A binder for this site on the SEC-C motif-containing protein from Actinomycetes has to satisfy two kinds of chemistry at once. Aromatic and other nonpolar side chains favor burial, while nearby acidic residues and exposed backbone need water or a polar partner.

Target sequence: MSQNTDNGLRCPCGTGETYGQCCGRFHAGSAAPTAEALMRSRYCAYALLARDPHRFGAYLHETWDPATRPALAELREPGPEWVRLQILGTTGGPFDDTATVEFVALYRDDDGARHRMHEHSRFRREGGPWLYIDGDVR

Starting minibinder, 68 residues: MKKVADMSDEEIAAYMKKFRKENKNKTFEEIARELLKQGFTIEQIVKYGFSGPGPYQPTLMRKLKKEQ

All structures and changes in binding described here were computed, and none was measured. Each mutant was made from, and compared with, the best design so far, called the reference. Residue names such as W64 belong to the target unless marked as the binder's, and "position" always refers to the binder.

## Mutant 1: position 55

The first mutation was P to M at position 55, where the loop proline lay against Y46 and W82. It was predicted to be advantageous and became the reference. Methionine kept both partners and reached Y43 and F103. Its longer, flexible side chain probably filled this aromatic pocket well enough to outweigh contacts lost at positions 52 and 56.

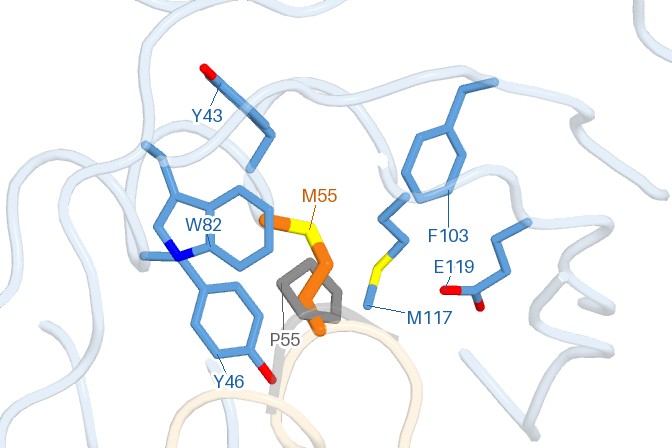
P to M at position 55, with the old side chain gray, the new one orange, and target residues including Y43, Y46, W82 and F103 blue. Only one of the repeated predictions is pictured each time, with dashes for its possible hydrogen bonds; the text counts only contacts that most of the models share.

## Mutant 2: positions 51 and 56

S to A at position 51 came with Y to V at position 56. The serine had grazed G135 and D136, and the tyrosine had rested on P70, E74 and L75. The pair was computed to be strongly unfavorable. No reliable complex emerged, perhaps because valine was too short to replace the ring.

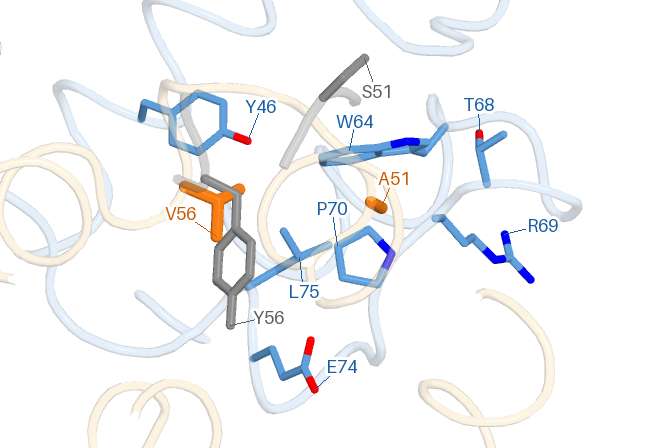
Y to V at position 56 and S to A at position 51, with target Y46, W64, P70, E74 and L75.

## Mutant 3: positions 54 and 55

Next were G to D at position 54, which lightly touched M117, E119, Y132 and V137, and M to N at position 55, in the aromatic pocket. These were predicted to be severely damaging. The binder could not be placed with confidence. Either an acid near E119 or a polar amide among the rings could have been responsible.

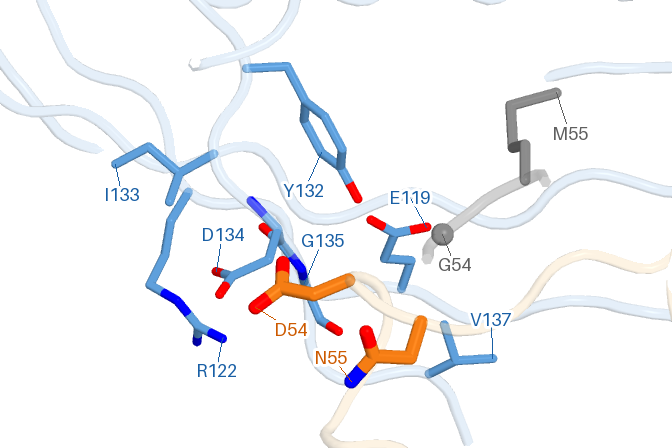
G to D at position 54 and M to N at position 55, overlaid on the earlier pose with target E119, Y132, D134 and V137.

## Mutant 4: positions 28 and 58

F to A at position 28 removed a ring from P70, while P to A at position 58 replaced a residue touching P80, W82, Y107 and M117. Together they were predicted to be tolerated, and the reference stayed. Position 28 lost steady contact, but position 58 kept all its partners except M117. New packing at positions 53 and 62 may have compensated.

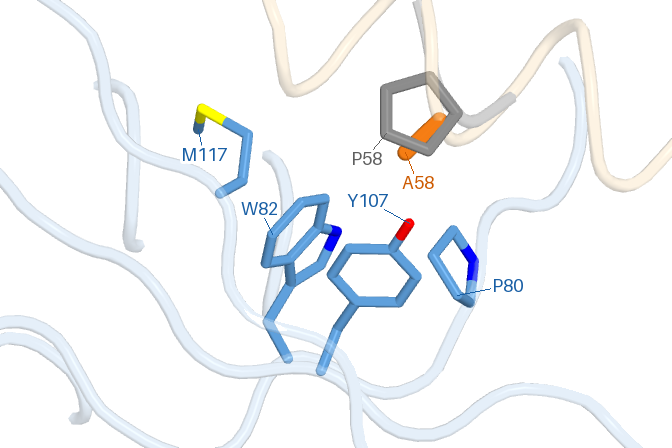
P to A at position 58, with target P80, W82, Y107 and M117.

## Mutant 5: positions 52 and 66

This mutant combined G to N at position 52, whose backbone hydrogen-bonded to G135, with K to N at position 66, which formed a salt bridge with D110. The result was computed to be highly unfavorable, with no dependable binding geometry. A disturbed loop and the lost charge pair were both plausible causes.

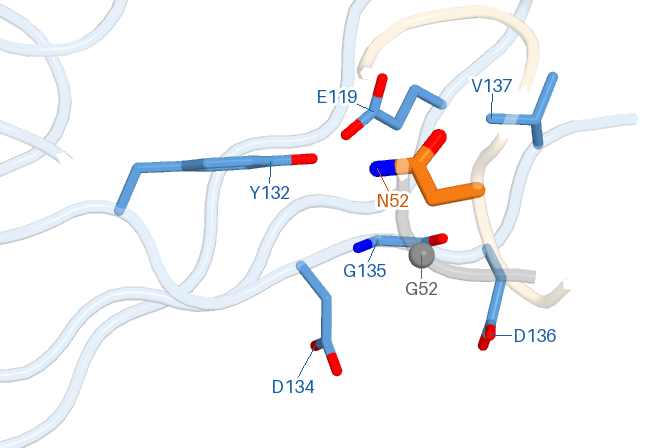
G to N at position 52, overlaid on the earlier pose with target Y132, D134, G135 and D136.

## Mutant 6: position 54

G to Y at position 54 changed only the glycine beside M117, E119, Y132 and V137. This alone was predicted to be severely damaging. The binder's placement became uncertain, suggesting that the loop lacked room for a ring or needed a backbone shape suited to glycine.

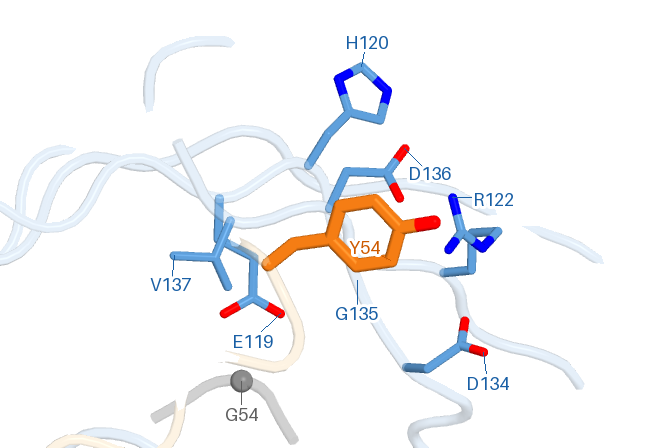
G to Y at position 54, overlaid on the earlier pose with target E119, R122, G135 and V137.

## Mutant 7: positions 28 and 51

F to H at position 28, against P70, accompanied S to E at position 51, at the edge of G135 and D136. The combination was computed to be favorable, and both were carried forward. Histidine retained P70 and added a hydrogen bond from its backbone to E74, while glutamate only brushed D134. Binder G52 also regained a backbone bond to Y132. The contacts did not reveal which mutation helped.

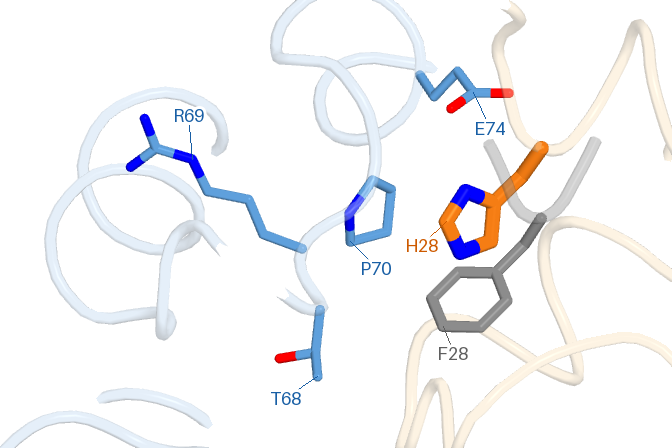
F to H at position 28, with target T68, R69, P70 and E74.

## Mutant 8: positions 53 and 56

P to V at position 53, loosely beside W64 and Y132, was paired with Y to F at position 56. The tyrosine had contacted W64, P70, E74 and L75, with its backbone bonded to Y46. This mutant was predicted to be advantageous and became the reference. Valine remained peripheral, and phenylalanine kept P70, E74 and L75. Dropping the hydroxyl may have eased burial, or removing proline may have relaxed the loop.

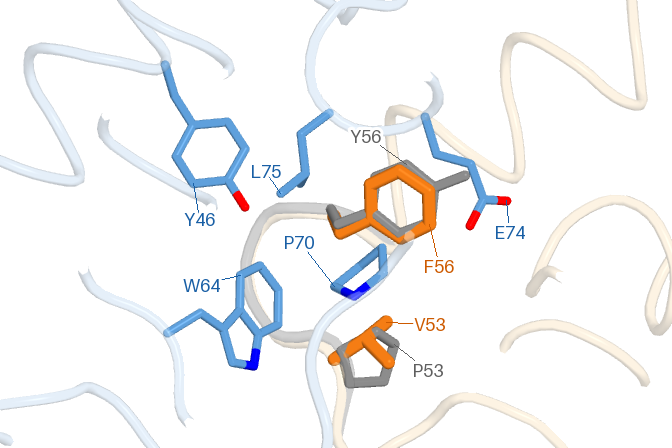
Y to F at position 56 and P to V at position 53, with target W64, P70, E74 and L75.

## Mutant 9: positions 58 and 62

P to L at position 58, on the patch around W82 and Y107, came with R to T at position 62. The arginine had bonded to the backbone of P78, lain along G79 and paired with D110. The outcome was computed to be strongly unfavorable. Leucine kept proline's partners, whereas threonine scarcely reached the target. Losing arginine's polar bonds was the likelier cause, although leucine's bulk could have contributed.

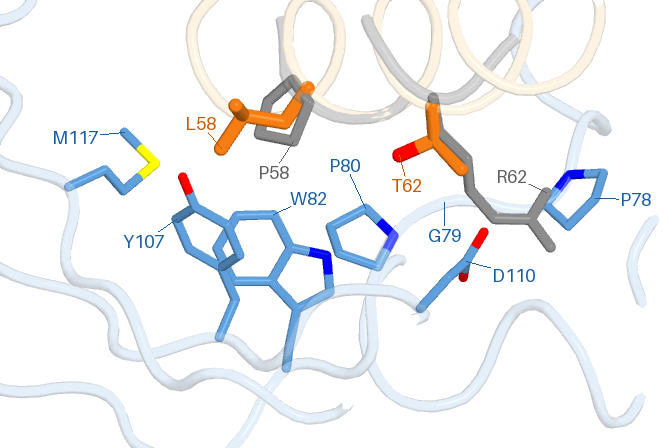
P to L at position 58 and R to T at position 62, with target P78, W82, Y107 and D110.

## Mutant 10: positions 57 and 59

The mutations were Q to N at position 57, which leaned on V137, and T to N at position 59, which met E77 and G79. They were predicted to be very damaging. Position 57 lost steady contact, and position 59 traded E77 for Y46. The shorter amide probably could not reach V137, though that may not explain so large a penalty.

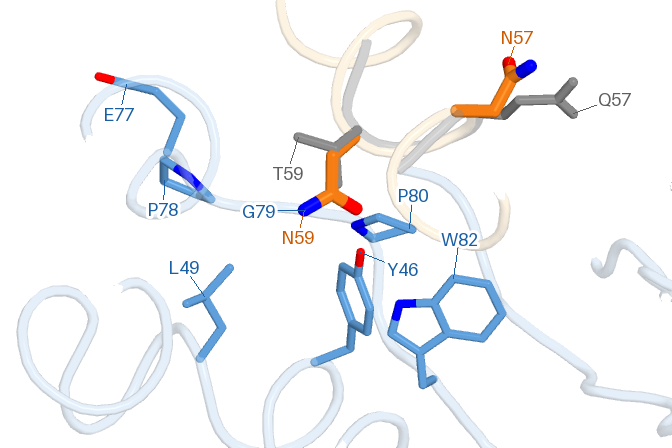
T to N at position 59 and Q to N at position 57, with target Y46, E77 and G79.

## Mutant 11: positions 56 and 58

F to D at position 56 replaced the ring on P70, E74 and L75, alongside P to V at position 58, on the W82 patch. This was computed to be unfavorable. Aspartate hydrogen-bonded to Y46 and touched W64 but left the ring's partners, while valine lost M117. The new polar bond apparently did not repay the lost nonpolar packing.

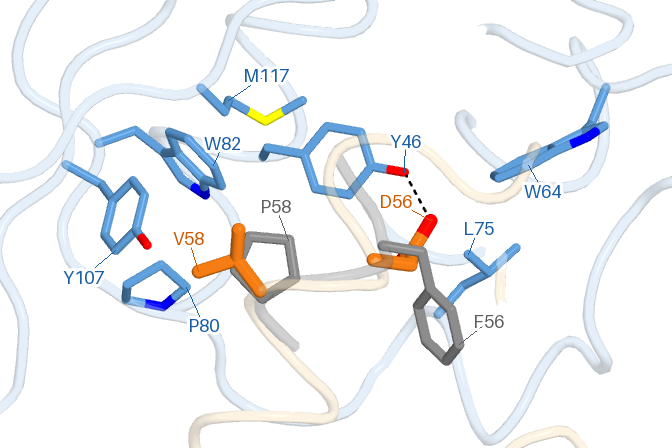
F to D at position 56 and P to V at position 58, with target Y46, W64, W82 and M117.

## Mutant 12: position 28

H to F at position 28 restored the starting residue where histidine had touched P70 and bonded through its backbone to E74. The reversion was predicted to be advantageous and was kept. Phenylalanine preserved both interactions and added R69, probably covering this loop better. In hindsight, mutant 7 may have owed its gain to position 51, although the background had since changed.

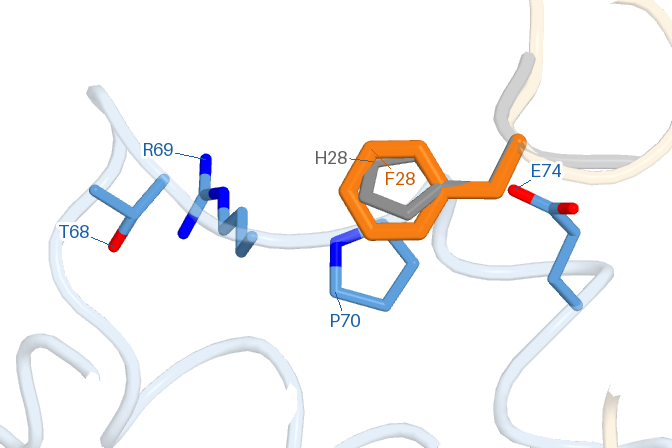
H to F at position 28, with target T68, R69, P70 and E74.

## Mutant 13: positions 54 and 58

G to W at position 54, near E119 and Y132, joined P to Y at position 58, against P80, W82, Y107 and M117. The pair was computed to be highly unfavorable, and no convincing complex formed. Crowding seemed likely, and mutant 6 suggested that a ring at position 54 could suffice to cause it.

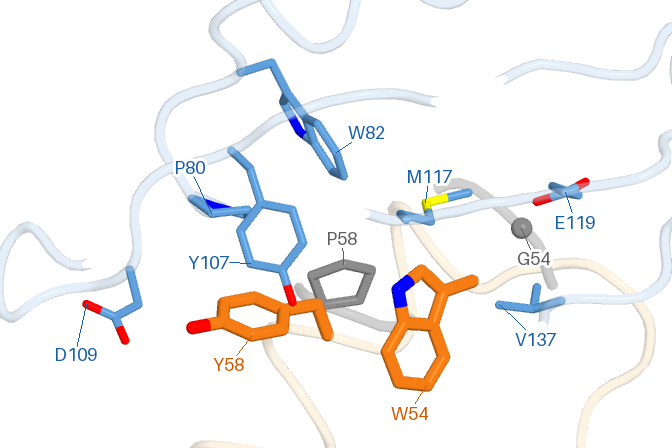
P to Y at position 58 and G to W at position 54, with target W82, Y107, M117 and E119.

## Mutant 14: positions 29 and 53

E to Q at position 29 neutralized an acid near E77 whose backbone bonded to E74. With it came V to W at position 53, which had skimmed W64 and Y132. The mutant was predicted to be damaging. Tryptophan engaged W64, P70 and the backbone of T68, but position 29 lost its bond and binder F28 left R69 and P70. The two rings may have competed for one surface.

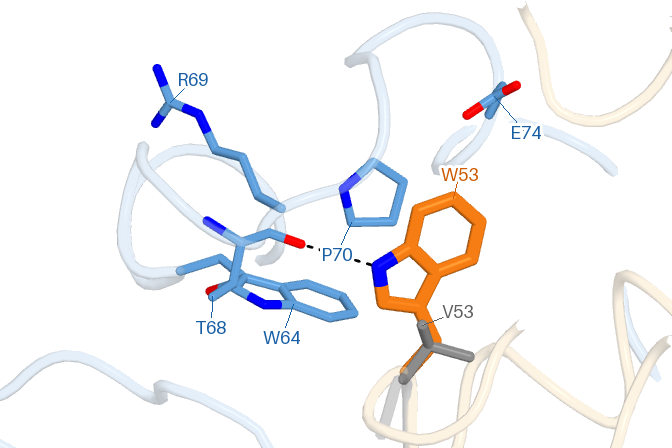
V to W at position 53, with target W64, T68, R69 and P70.

## Mutant 15: positions 56 and 58

F to I at position 56, among W64, P70, E74 and L75, was combined with P to D at position 58, on the W82 patch. This was computed to be strongly unfavorable and gave no trustworthy pose. Burying a charge was probably costly, and losing the ring may have compounded it.

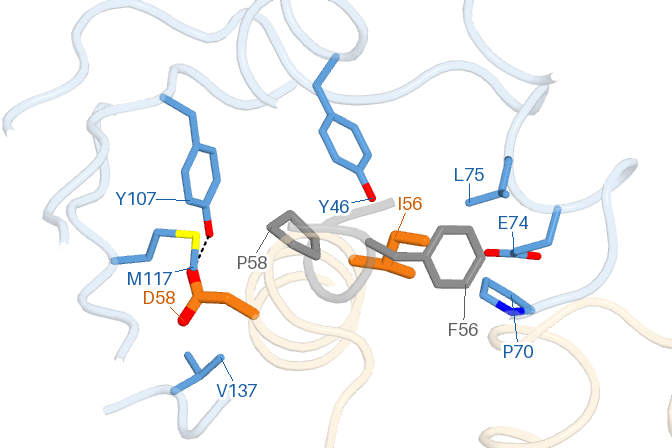
F to I at position 56 and P to D at position 58, with target P70, L75, Y107 and M117.

## Mutant 16: positions 51 and 52

E to N at position 51 replaced an acid close to D136, and G to D at position 52 replaced a glycine grazing Y132, D134 and G135. The pair was predicted to be advantageous and became the reference. Positions 51 and 52 made backbone-to-backbone hydrogen bonds with V137 and G135, respectively, and binder M55 reached M117. Better pairing along the target strand and relief of repulsion from D136 were plausible reasons.

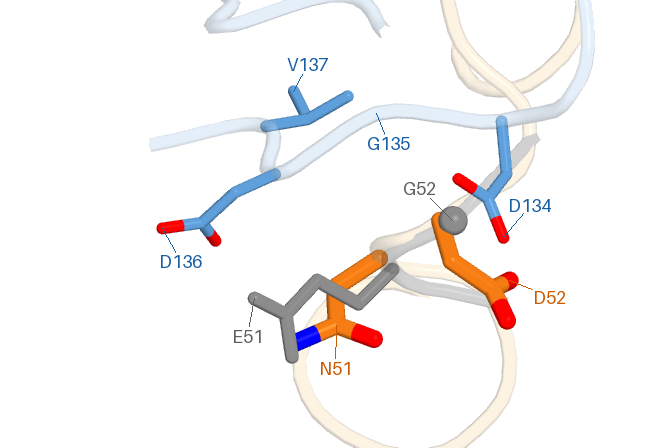
E to N at position 51 and G to D at position 52, with target D134, G135, D136 and V137.

## Mutant 17: position 62

R to K at position 62 exchanged the cation contacting P78, G79 and D110. It was predicted to be tolerated, and the reference retained arginine. Lysine kept the salt bridge and bonded to the backbone of G79 instead of P78, although binder K66 lost its own bridge to D110. A long, positive side chain appeared sufficient here.

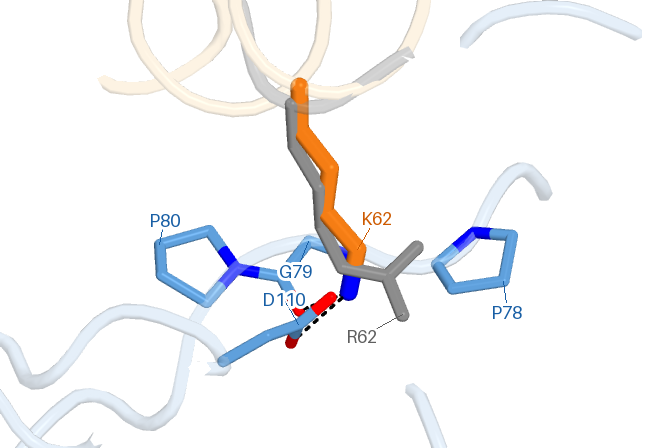
R to K at position 62, with target P78, G79, P80 and D110.

## Mutant 18: positions 28 and 59

F to R at position 28, against R69 and P70, came with T to L at position 59, against G79. The result was computed to be unfavorable. Arginine left the ring's partners for E74 and the backbone of T68, while leucine added Y46 and P80. Lost ring packing, and binder E29 now sitting near the like charge of E74, may have outweighed these additions.

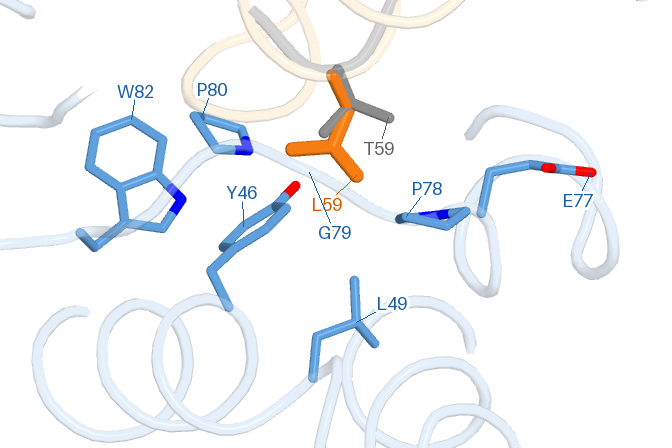
T to L at position 59, with target Y46, G79, P80 and W82.

## What the predictions favored

The best design was mutant 16, predicted to bind far better than the start, with a confidently modelled interface. Its net mutations were S to N at position 51, G to D at 52, P to V at 53, P to M at 55 and Y to F at 56.

Final sequence: MKKVADMSDEEIAAYMKKFRKENKNKTFEEIARELLKQGFTIEQIVKYGFNDVGMFQPTLMRKLKKEQ

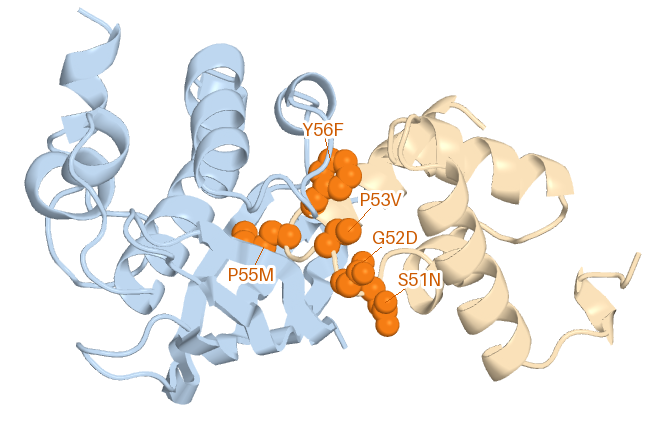
The final complex, with the target pale blue, the binder pale orange and side chains that differ from the start as orange spheres.

The predictions favored a nonpolar center: methionine at position 55 in the aromatic pocket, phenylalanines at positions 28 and 56 around P70, and a compact proline or alanine at position 58. Around it, they favored backbone pairing from positions 51 and 52 to the target strand, and arginine or lysine at position 62 facing D110. Binder Q57, T59 and K66 also seemed worth keeping, though each was changed only alongside another mutation.

The clearest thing to avoid was replacing glycine at position 54 with a bulky residue. Paired mutations also argued, less directly, against acids at positions 56 and 58, a polar residue at position 55, tryptophan at position 53 and a short, neutral side chain at position 62.